The target was bacterial FabZ, the 3-hydroxyacyl-[acyl-carrier-protein] dehydratase: MMNNKTVIDHREIAKILPHRYPFLLIDRVVHIDLENNEIIGQKNVTSNEGFFQGHFPNAAIMPGVLVIEAMAQTGGILVYQKGHVDKIAVLLKVSLAKFRRPIYPGDVIFIHAKAIHISSKGGKMQAKALVDEKVCVEAELSFALVEKEKL

The starting design was a 94-residue minibinder: GSAEDLATLNRLVAMAIRLFRVINKALDKLAKKGNKKDYELMEDLLEELDKIYDELDGIEEAFAEINKLTIDPKEVYKKIEKIAKKVEKIIKRN

Co-folded model of the target and the binder:
């Protein structure tokens, strides 16, 4: 069993992202490389998550669109760490999305995100969500950076 | 044939990604130096390249439906090359 080291814990994430329970999905960051615009976020998927009540009765599967949201939250942490601390990332486009494998209660998701580009105006990133080192979801996300005070 | 067209698309995408990587590092360096003017110029070039990249995504989708390229890859190549020269010029003076 591999022990991943916590780089950014849940308390720090709550200071970075505006999201809160039940919409805050990222539990911790286990890797960040600011020079190469890379980040790995972690989400533990548990049977206690509210979305399993409706998705689906008798067949608990994490909704693929919530995995996309977790990818966006992981990218938002990278954006903050790059110095855009007074900004919120607003999703503009999801492209090339592929849902390859279902994700179940008990799974641990590692979200590997690499920004294709980031600037003061926004960015574009490629993301993969892995469970047991297998790709379950992949997508490309474009986002704008908006001043927090203008929301 | 269609295998050659897909290979051409993949090469153009790879070229854009390599240039994005160069631009990303240049933006980090310009921010550290506080060269706001050249940072903004580099952002403009980044936006130009991003439009070309999104255009390549649209061509990939069309290619999957009609099995044919809908643009002249030589023109796309020239656009990316022109951006790369402007990026290089900003990098050299910093």
């Amino acid at each position: 069993m591999m022990n991943n080291k916590t780089v950014i814990d849940h308390r720090e994430i709550a200071k970075i992202l505006p999201h809160r329970y039940p919409f805050l999905l990222i539990d911790r960051v286990v890797h960040i490389d600011l020079e190469n615009n890379e980040i790995i976020g972690q989400k533990n998927v548990t049977s206690n998550e509210g979305f399993f009540q409706g998705h689906f009765p008798n067949a608990a599967i994490m909704p693929g669109v919530l995995v996309i949201e977790a990818m966006a939250q992981t990218g938002g942490i990278l954006v903050y760490q790059k110095g855009h601390v007074d900004k919120i990332a607003v999703l503009l486009k999801v492209s090339l999305a592929k849902f390859r494998r279902p994700i179940y209660p008990g799974d641990v998701i590692f979200i590997h995100a690499k920004a294709i580009h980031i600037s003061s105006k926004g960015g574009k990133m490629q993301a993969k969500a892995l469970v047991d080192e297998k790709v379950c979801v992949e997508a490309e996300l474009s986002f704008a950076l908006v001043e927090k005070e203008k929301l | 044939g269609s295998a050659e067209d897909l290979a051409t698309l993949n090469r153009l995408v790879a070229m854009a990604i390599r240039l994005f990587r160069v631009i990303n590092k240049a933006l980090d360096k310009l921010a550290k130096k506080g060269n706001k003017k050249d940072y903004e110029l580099m952002e403009d070039l980044l936006e130009e390249l991003d439009k070309i990249y999104d255009e390549l995504d649209g061509i990939e989708e069309a290619f999957a439906e009609i099995n044919k390229l809908t643009i002249d890859p030589k023109e796309v190549y020239k656009k990316i090359e022109k951006i790369a020269k402007k990026v290089e010029k900003i990098i050299k003076r910093n």

The site centred on the target strand carrying I116 and H117 and the following loop at S120 and K121, with the charged K82, K124 and E140 nearby. The binder lay against it with its first two helices. All structures and outcomes here were computed from predicted models of the interface, and none was measured.

## Round 1

Two mutations were made together: D to F at position 28 in helix 1, and D to A at position 44 in helix 2. D28 formed a salt bridge with target K82, while D44 only grazed target K121. Predicted binding was greatly reduced, and the variant could not be placed reliably on the target. Trading a salt bridge for a bulky ring was a plausible cause, though the pair could not be separated.

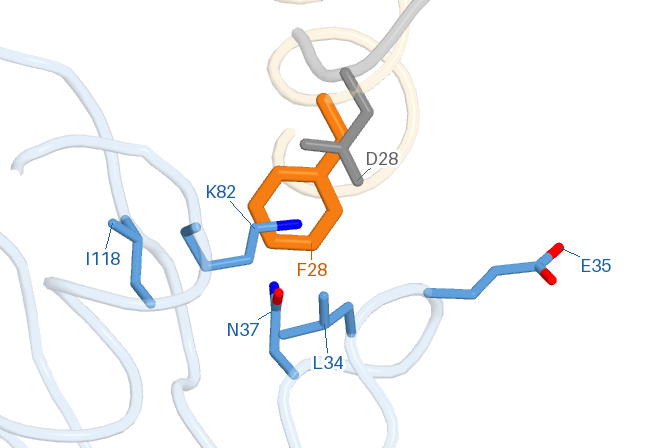
D to F at position 28, overlaid on the incumbent's pose near target K82 and I118, with the old side chain gray, the new one orange and target residues blue. These views use one predicted model apiece and draw its polar contacts as dashes; the text goes by what most predictions agree on, which may be fewer bonds.

## Round 2

The mutation was Y to K at position 53 in helix 2. The tyrosine rested against target I116, K124 and E140 and hydrogen-bonded to E140. The change was predicted to be severely damaging, leaving no dependable binding pose. Lysine could in principle pair with E140, but it probably could not replace the ring's broad packing surface, and it brought positive charge toward K124.

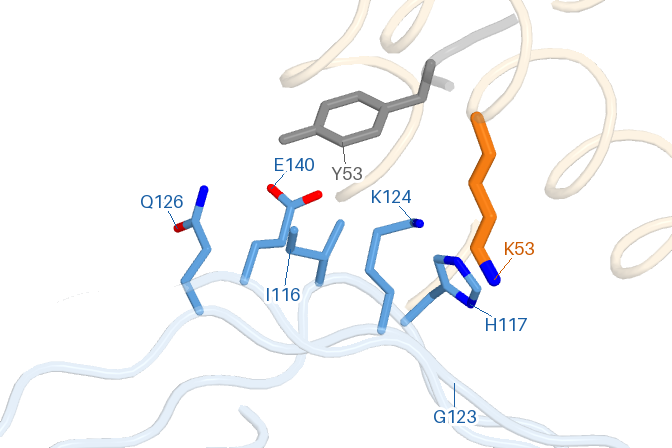
Y to K at position 53, overlaid on the incumbent's pose beside target I116, K124 and E140.

## Round 3

E to V at position 43 came with D to N at position 50, both in helix 2. E43 hydrogen-bonded to target S119 and S120; D50 hydrogen-bonded to target H117 and formed a salt bridge with K124. Predicted binding was essentially unchanged, so the incumbent stayed. V43 lay against S119 and K121, and N50 kept the H117 contacts without the salt bridge. The new packing may have offset the lost polar interactions.

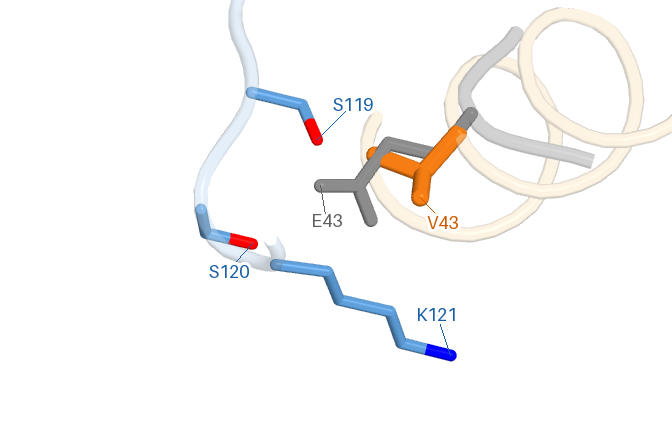
E to V at position 43, with target S119, S120 and K121.

## Round 4

This round combined E to A at position 47 with D to L at position 54. These helix 2 acids formed salt bridges with target K121 and K124, respectively. The pair was predicted to weaken binding, and no reliable pose emerged. Removing charge partners from a lysine-rich surface was the likely cost, although either mutation could have dominated.

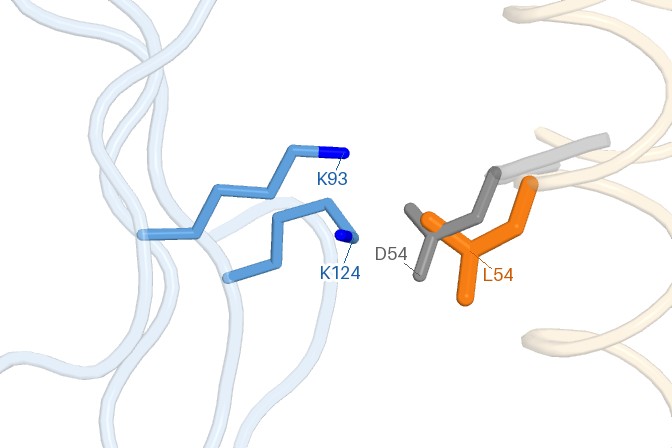
D to L at position 54, with target K93 and K124.

## Round 5

Next came D to E at position 28 and D to R at position 57. D28 paired with target K82, while D57, in helix 2, sat near the like charge of target E140. The combination was predicted to be deleterious. E28 kept the salt bridge, and R57 paired with E140 and leaned on target L96. These reasonable-looking contacts did not explain the loss.

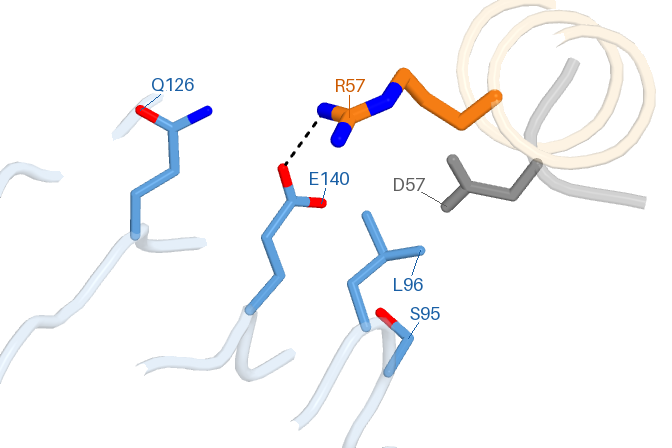
D to R at position 57, with target L96, Q126 and E140.

## Round 6

Neighbours in helix 1 were mutated: L to D at position 27 and D to A at position 28. L27 lightly brushed target I118 and S119, and D28 held the bridge to target K82. Predicted binding fell sharply, with no trustworthy placement of the binder. Alanine could not form that bridge, and aspartate may have put a charge in a poorly solvated spot.

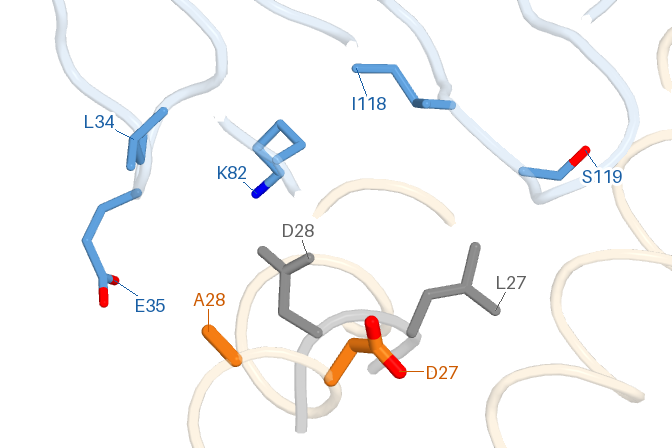
L to D at position 27 and D to A at position 28, with target K82, I118 and S119.

## Round 7

E to D at position 47 shortened the acid that paired with target K121. This was predicted to be neutral and was not carried forward. D47 made the same salt bridge, presumably because the flexible lysine could accommodate either length.

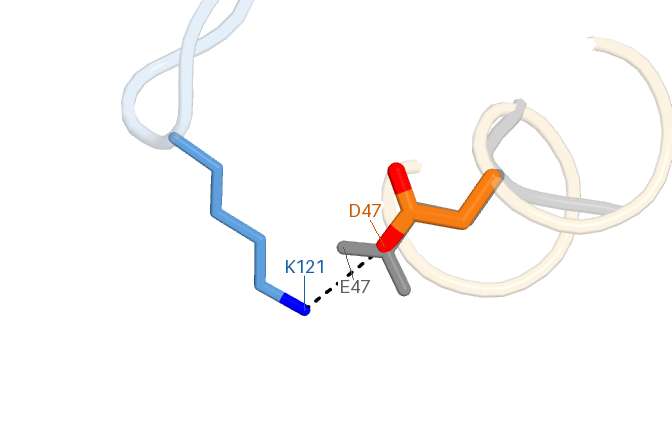
E to D at position 47, with target K121.

## Round 8

L to I at position 27 swapped isomers at a residue in marginal contact with target I118 and S119. The swap was predicted to weaken binding greatly, and the pose became uncertain. Such light contacts did not account for so large an effect. Isoleucine branches closer to the backbone and may have disturbed the packing between the binder's helices.

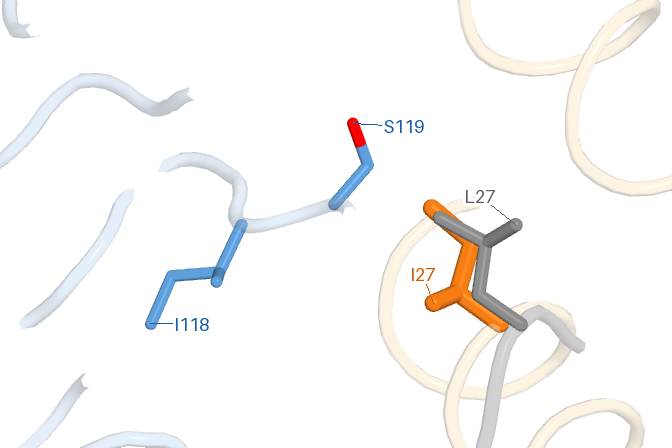
L to I at position 27, overlaid on the incumbent's pose near target I118 and S119.

## Round 9

I to L at position 17 in helix 1 was paired with L to V at position 46 in helix 2. I17 had no consistent target contact, and L46 sat against target H117. Predicted binding improved, and this variant became the incumbent. L17 just reached target I116, V46 still met H117, and binder Y39 gained packing against target S120. The helices may have settled more comfortably along the strand, but neither mutation could be credited alone.

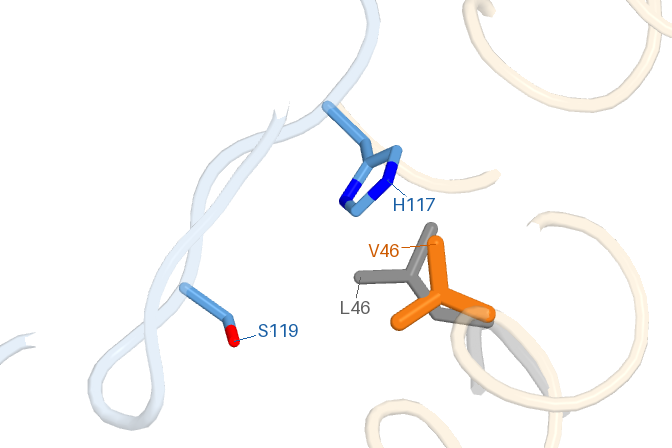
L to V at position 46, with target H117 and S119.

## Round 10

D to R at position 57 was combined with K to E at position 82 of the binder, in helix 3. D57 lay near target E140, and binder K82 had no regular contact with the target. Together they were predicted to be damaging. R57 again engaged target L96 and E140, while E82 stayed out of the interface. Binder L17 and Y53 gained packing, but Y39 lost its packing against target S120. These mixed changes offered no clear explanation.

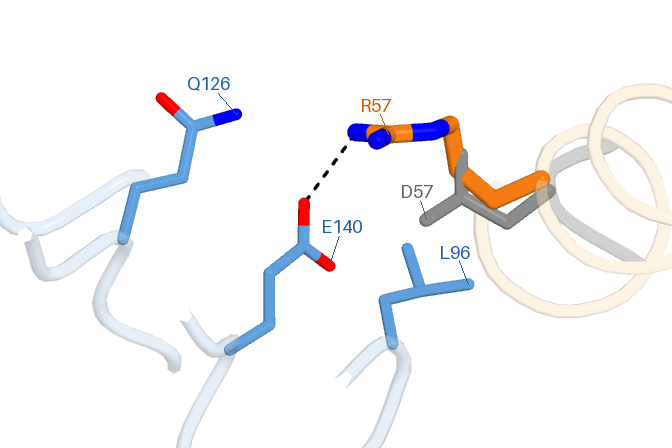
D to R at position 57, beside target L96, Q126 and E140.

## Round 11

G to E at position 58 added a side chain at a helix 2 position with no persistent target contact. The mutation was predicted to be strongly deleterious. E58 made no lasting contact either, and binder Y39 no longer rested against target S120. An indirect effect seemed likely: glycine may have permitted a backbone shape or tight internal fit that glutamate could not.

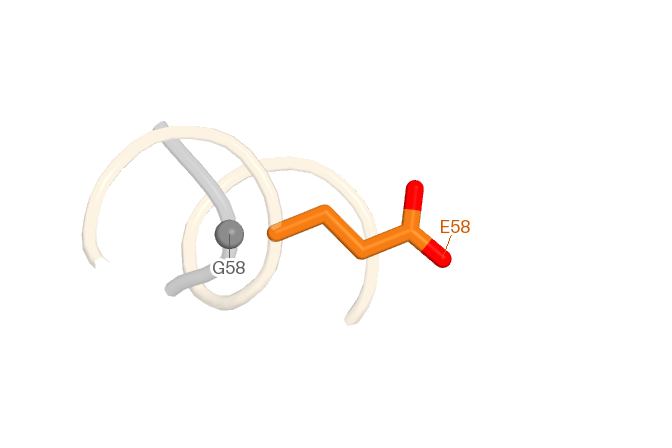
G to E at position 58, with no target residue close enough to be drawn.

## Round 12

The mutation was E to Y at position 43. In the incumbent, E43 hydrogen-bonded to the side chains of target S119 and S120 and the backbone of S120 and K121. Predicted binding was reduced. Y43 packed against S119 and K121 without those hydrogen bonds, suggesting that a large ring suited this loop less well than a carboxylate. New contacts from binder E40 to target K121 and binder D57 to target L96 apparently did not compensate.

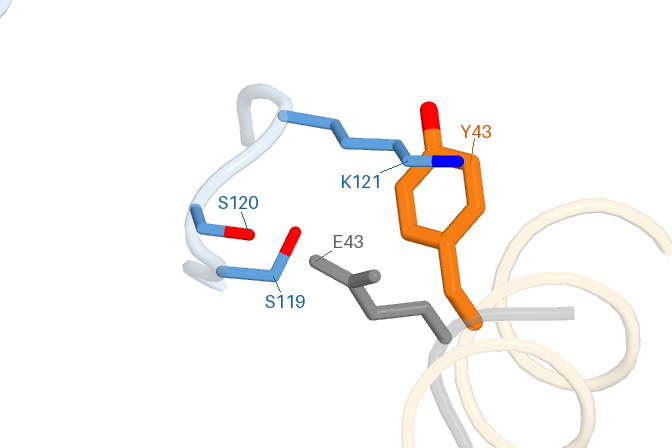
E to Y at position 43, with target S119, S120 and K121.

## Round 13

Helix 2 received D to A at position 44 and I to A at position 59. D44 skimmed target K121, and I59 had no stable target contact. The pair was predicted to be beneficial, and both mutations entered the incumbent. Neither alanine touched the target consistently, so contacts did not explain the gain. Alanine's high helix propensity or altered packing within the binder may have contributed.

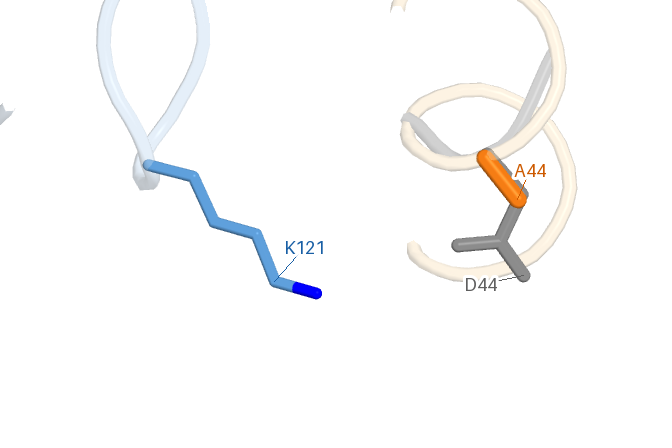
D to A at position 44, with target K121.

## Round 14

A to D at position 44 restored the original residue where alanine had made no sustained target contact. The reversal was predicted to be tolerated, with little change, and the incumbent kept A44. D44 formed a salt bridge with target K121, perhaps too exposed to add much. This pointed to A59 as the likelier source of the previous gain.

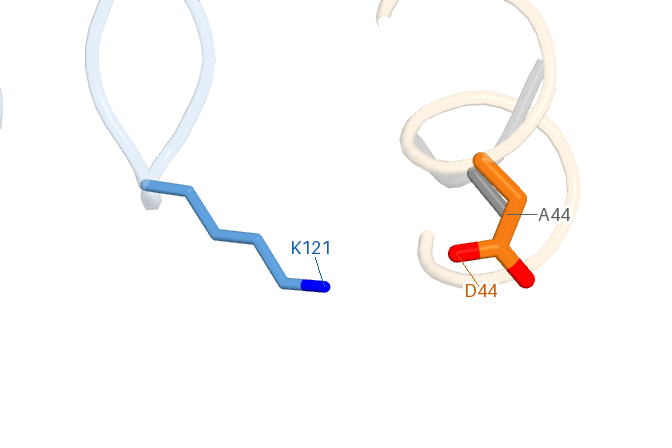
A to D at position 44, with target K121.

## Round 15

E to K at position 43 came with D to V at position 57. E43 hydrogen-bonded to the target from S119 to K121, and D57 faced target E140. The variant was predicted to bind more weakly. K43 touched S119 and hydrogen-bonded to S120, V57 met target L96, and binder E47 and Y53 gained packing. Losing the backbone hydrogen bonds and placing a positive charge near K121 may have outweighed those gains, though the valine's share was unknown.

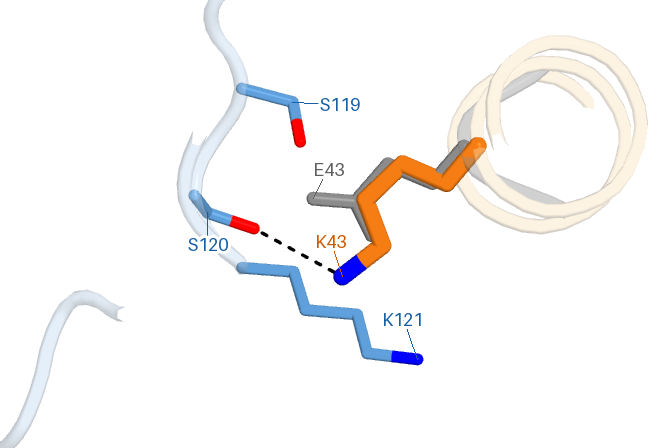
E to K at position 43, with target S119, S120 and K121.

## Round 16

D to R at position 57 was made alone, replacing the acid beside target E140. It was predicted to strengthen binding and was carried forward. R57 formed a salt bridge with E140 and packed against target L96. Binder Y53 also gained packing against E140, and binder D54 added a bridge to target K93. Turning repulsion into attraction was the likely benefit. The losses in rounds 5 and 10 may therefore have come from the accompanying mutations, although the incumbents also differed.

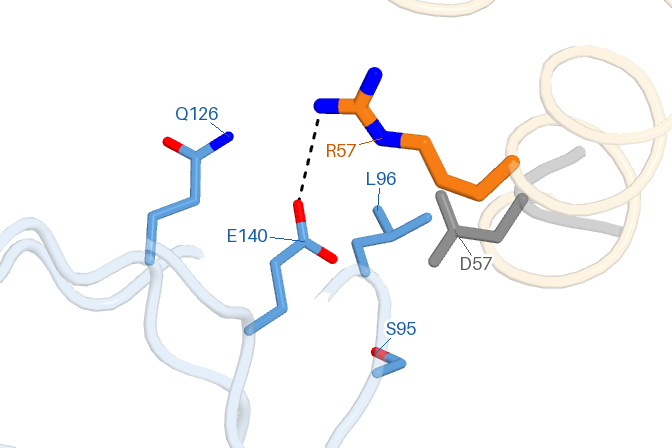
D to R at position 57, with target S95, L96, Q126 and E140.

## The resulting design

The round 16 variant was the best overall, with predicted binding greatly improved over the start. It carried I to L at position 17, D to A at position 44, L to V at position 46, D to R at position 57 and I to A at position 59.

Its sequence was: GSAEDLATLNRLVAMALRLFRVINKALDKLAKKGNKKDYELMEALVEELDKIYDELRGAEEAFAEINKLTIDPKEVYKKIEKIAKKVEKIIKRN

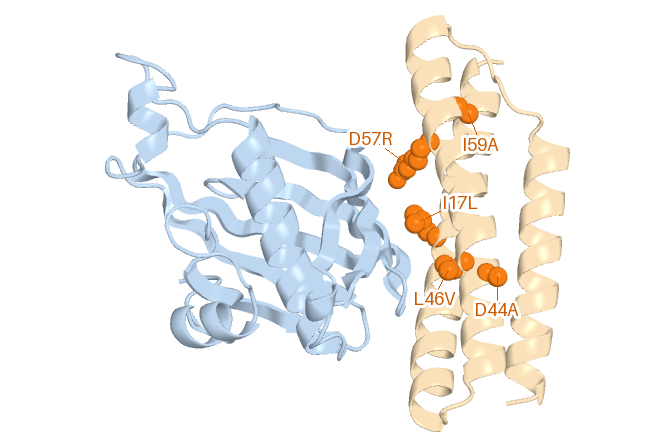
The whole final complex, with the target pale blue, the binder pale orange and side chains that differ from the start as orange spheres.

In this confidently modelled interface, the predictions favored aromatic and aliphatic packing over target I116 and H117, supplied by binder L17, F20, V46 and Y53. Binder N24 and Y39 added hydrogen bonds to the target backbone, though they, like F20, were never varied. Position 43 suited a glutamate that could hydrogen-bond to the target's S120 loop, and position 50 a small polar partner for H117; valine and asparagine at these positions were tolerated as a pair.

Around that core, the predictions favored complementary charges: binder D28 facing target K82, binder D54 facing target K93 and K124, and binder R57 reaching target E140 while covering L96. Either acid served at position 47, and either alanine or aspartate at 44. The predictions disfavored lysine at 53, tyrosine at 43, and the paired mutations that removed the acid at 28, removed those at 47 and 54, or put lysine at 43. They also favored keeping binder L27 and G58, where replacements were predicted to be very costly despite little or no direct contact with the target.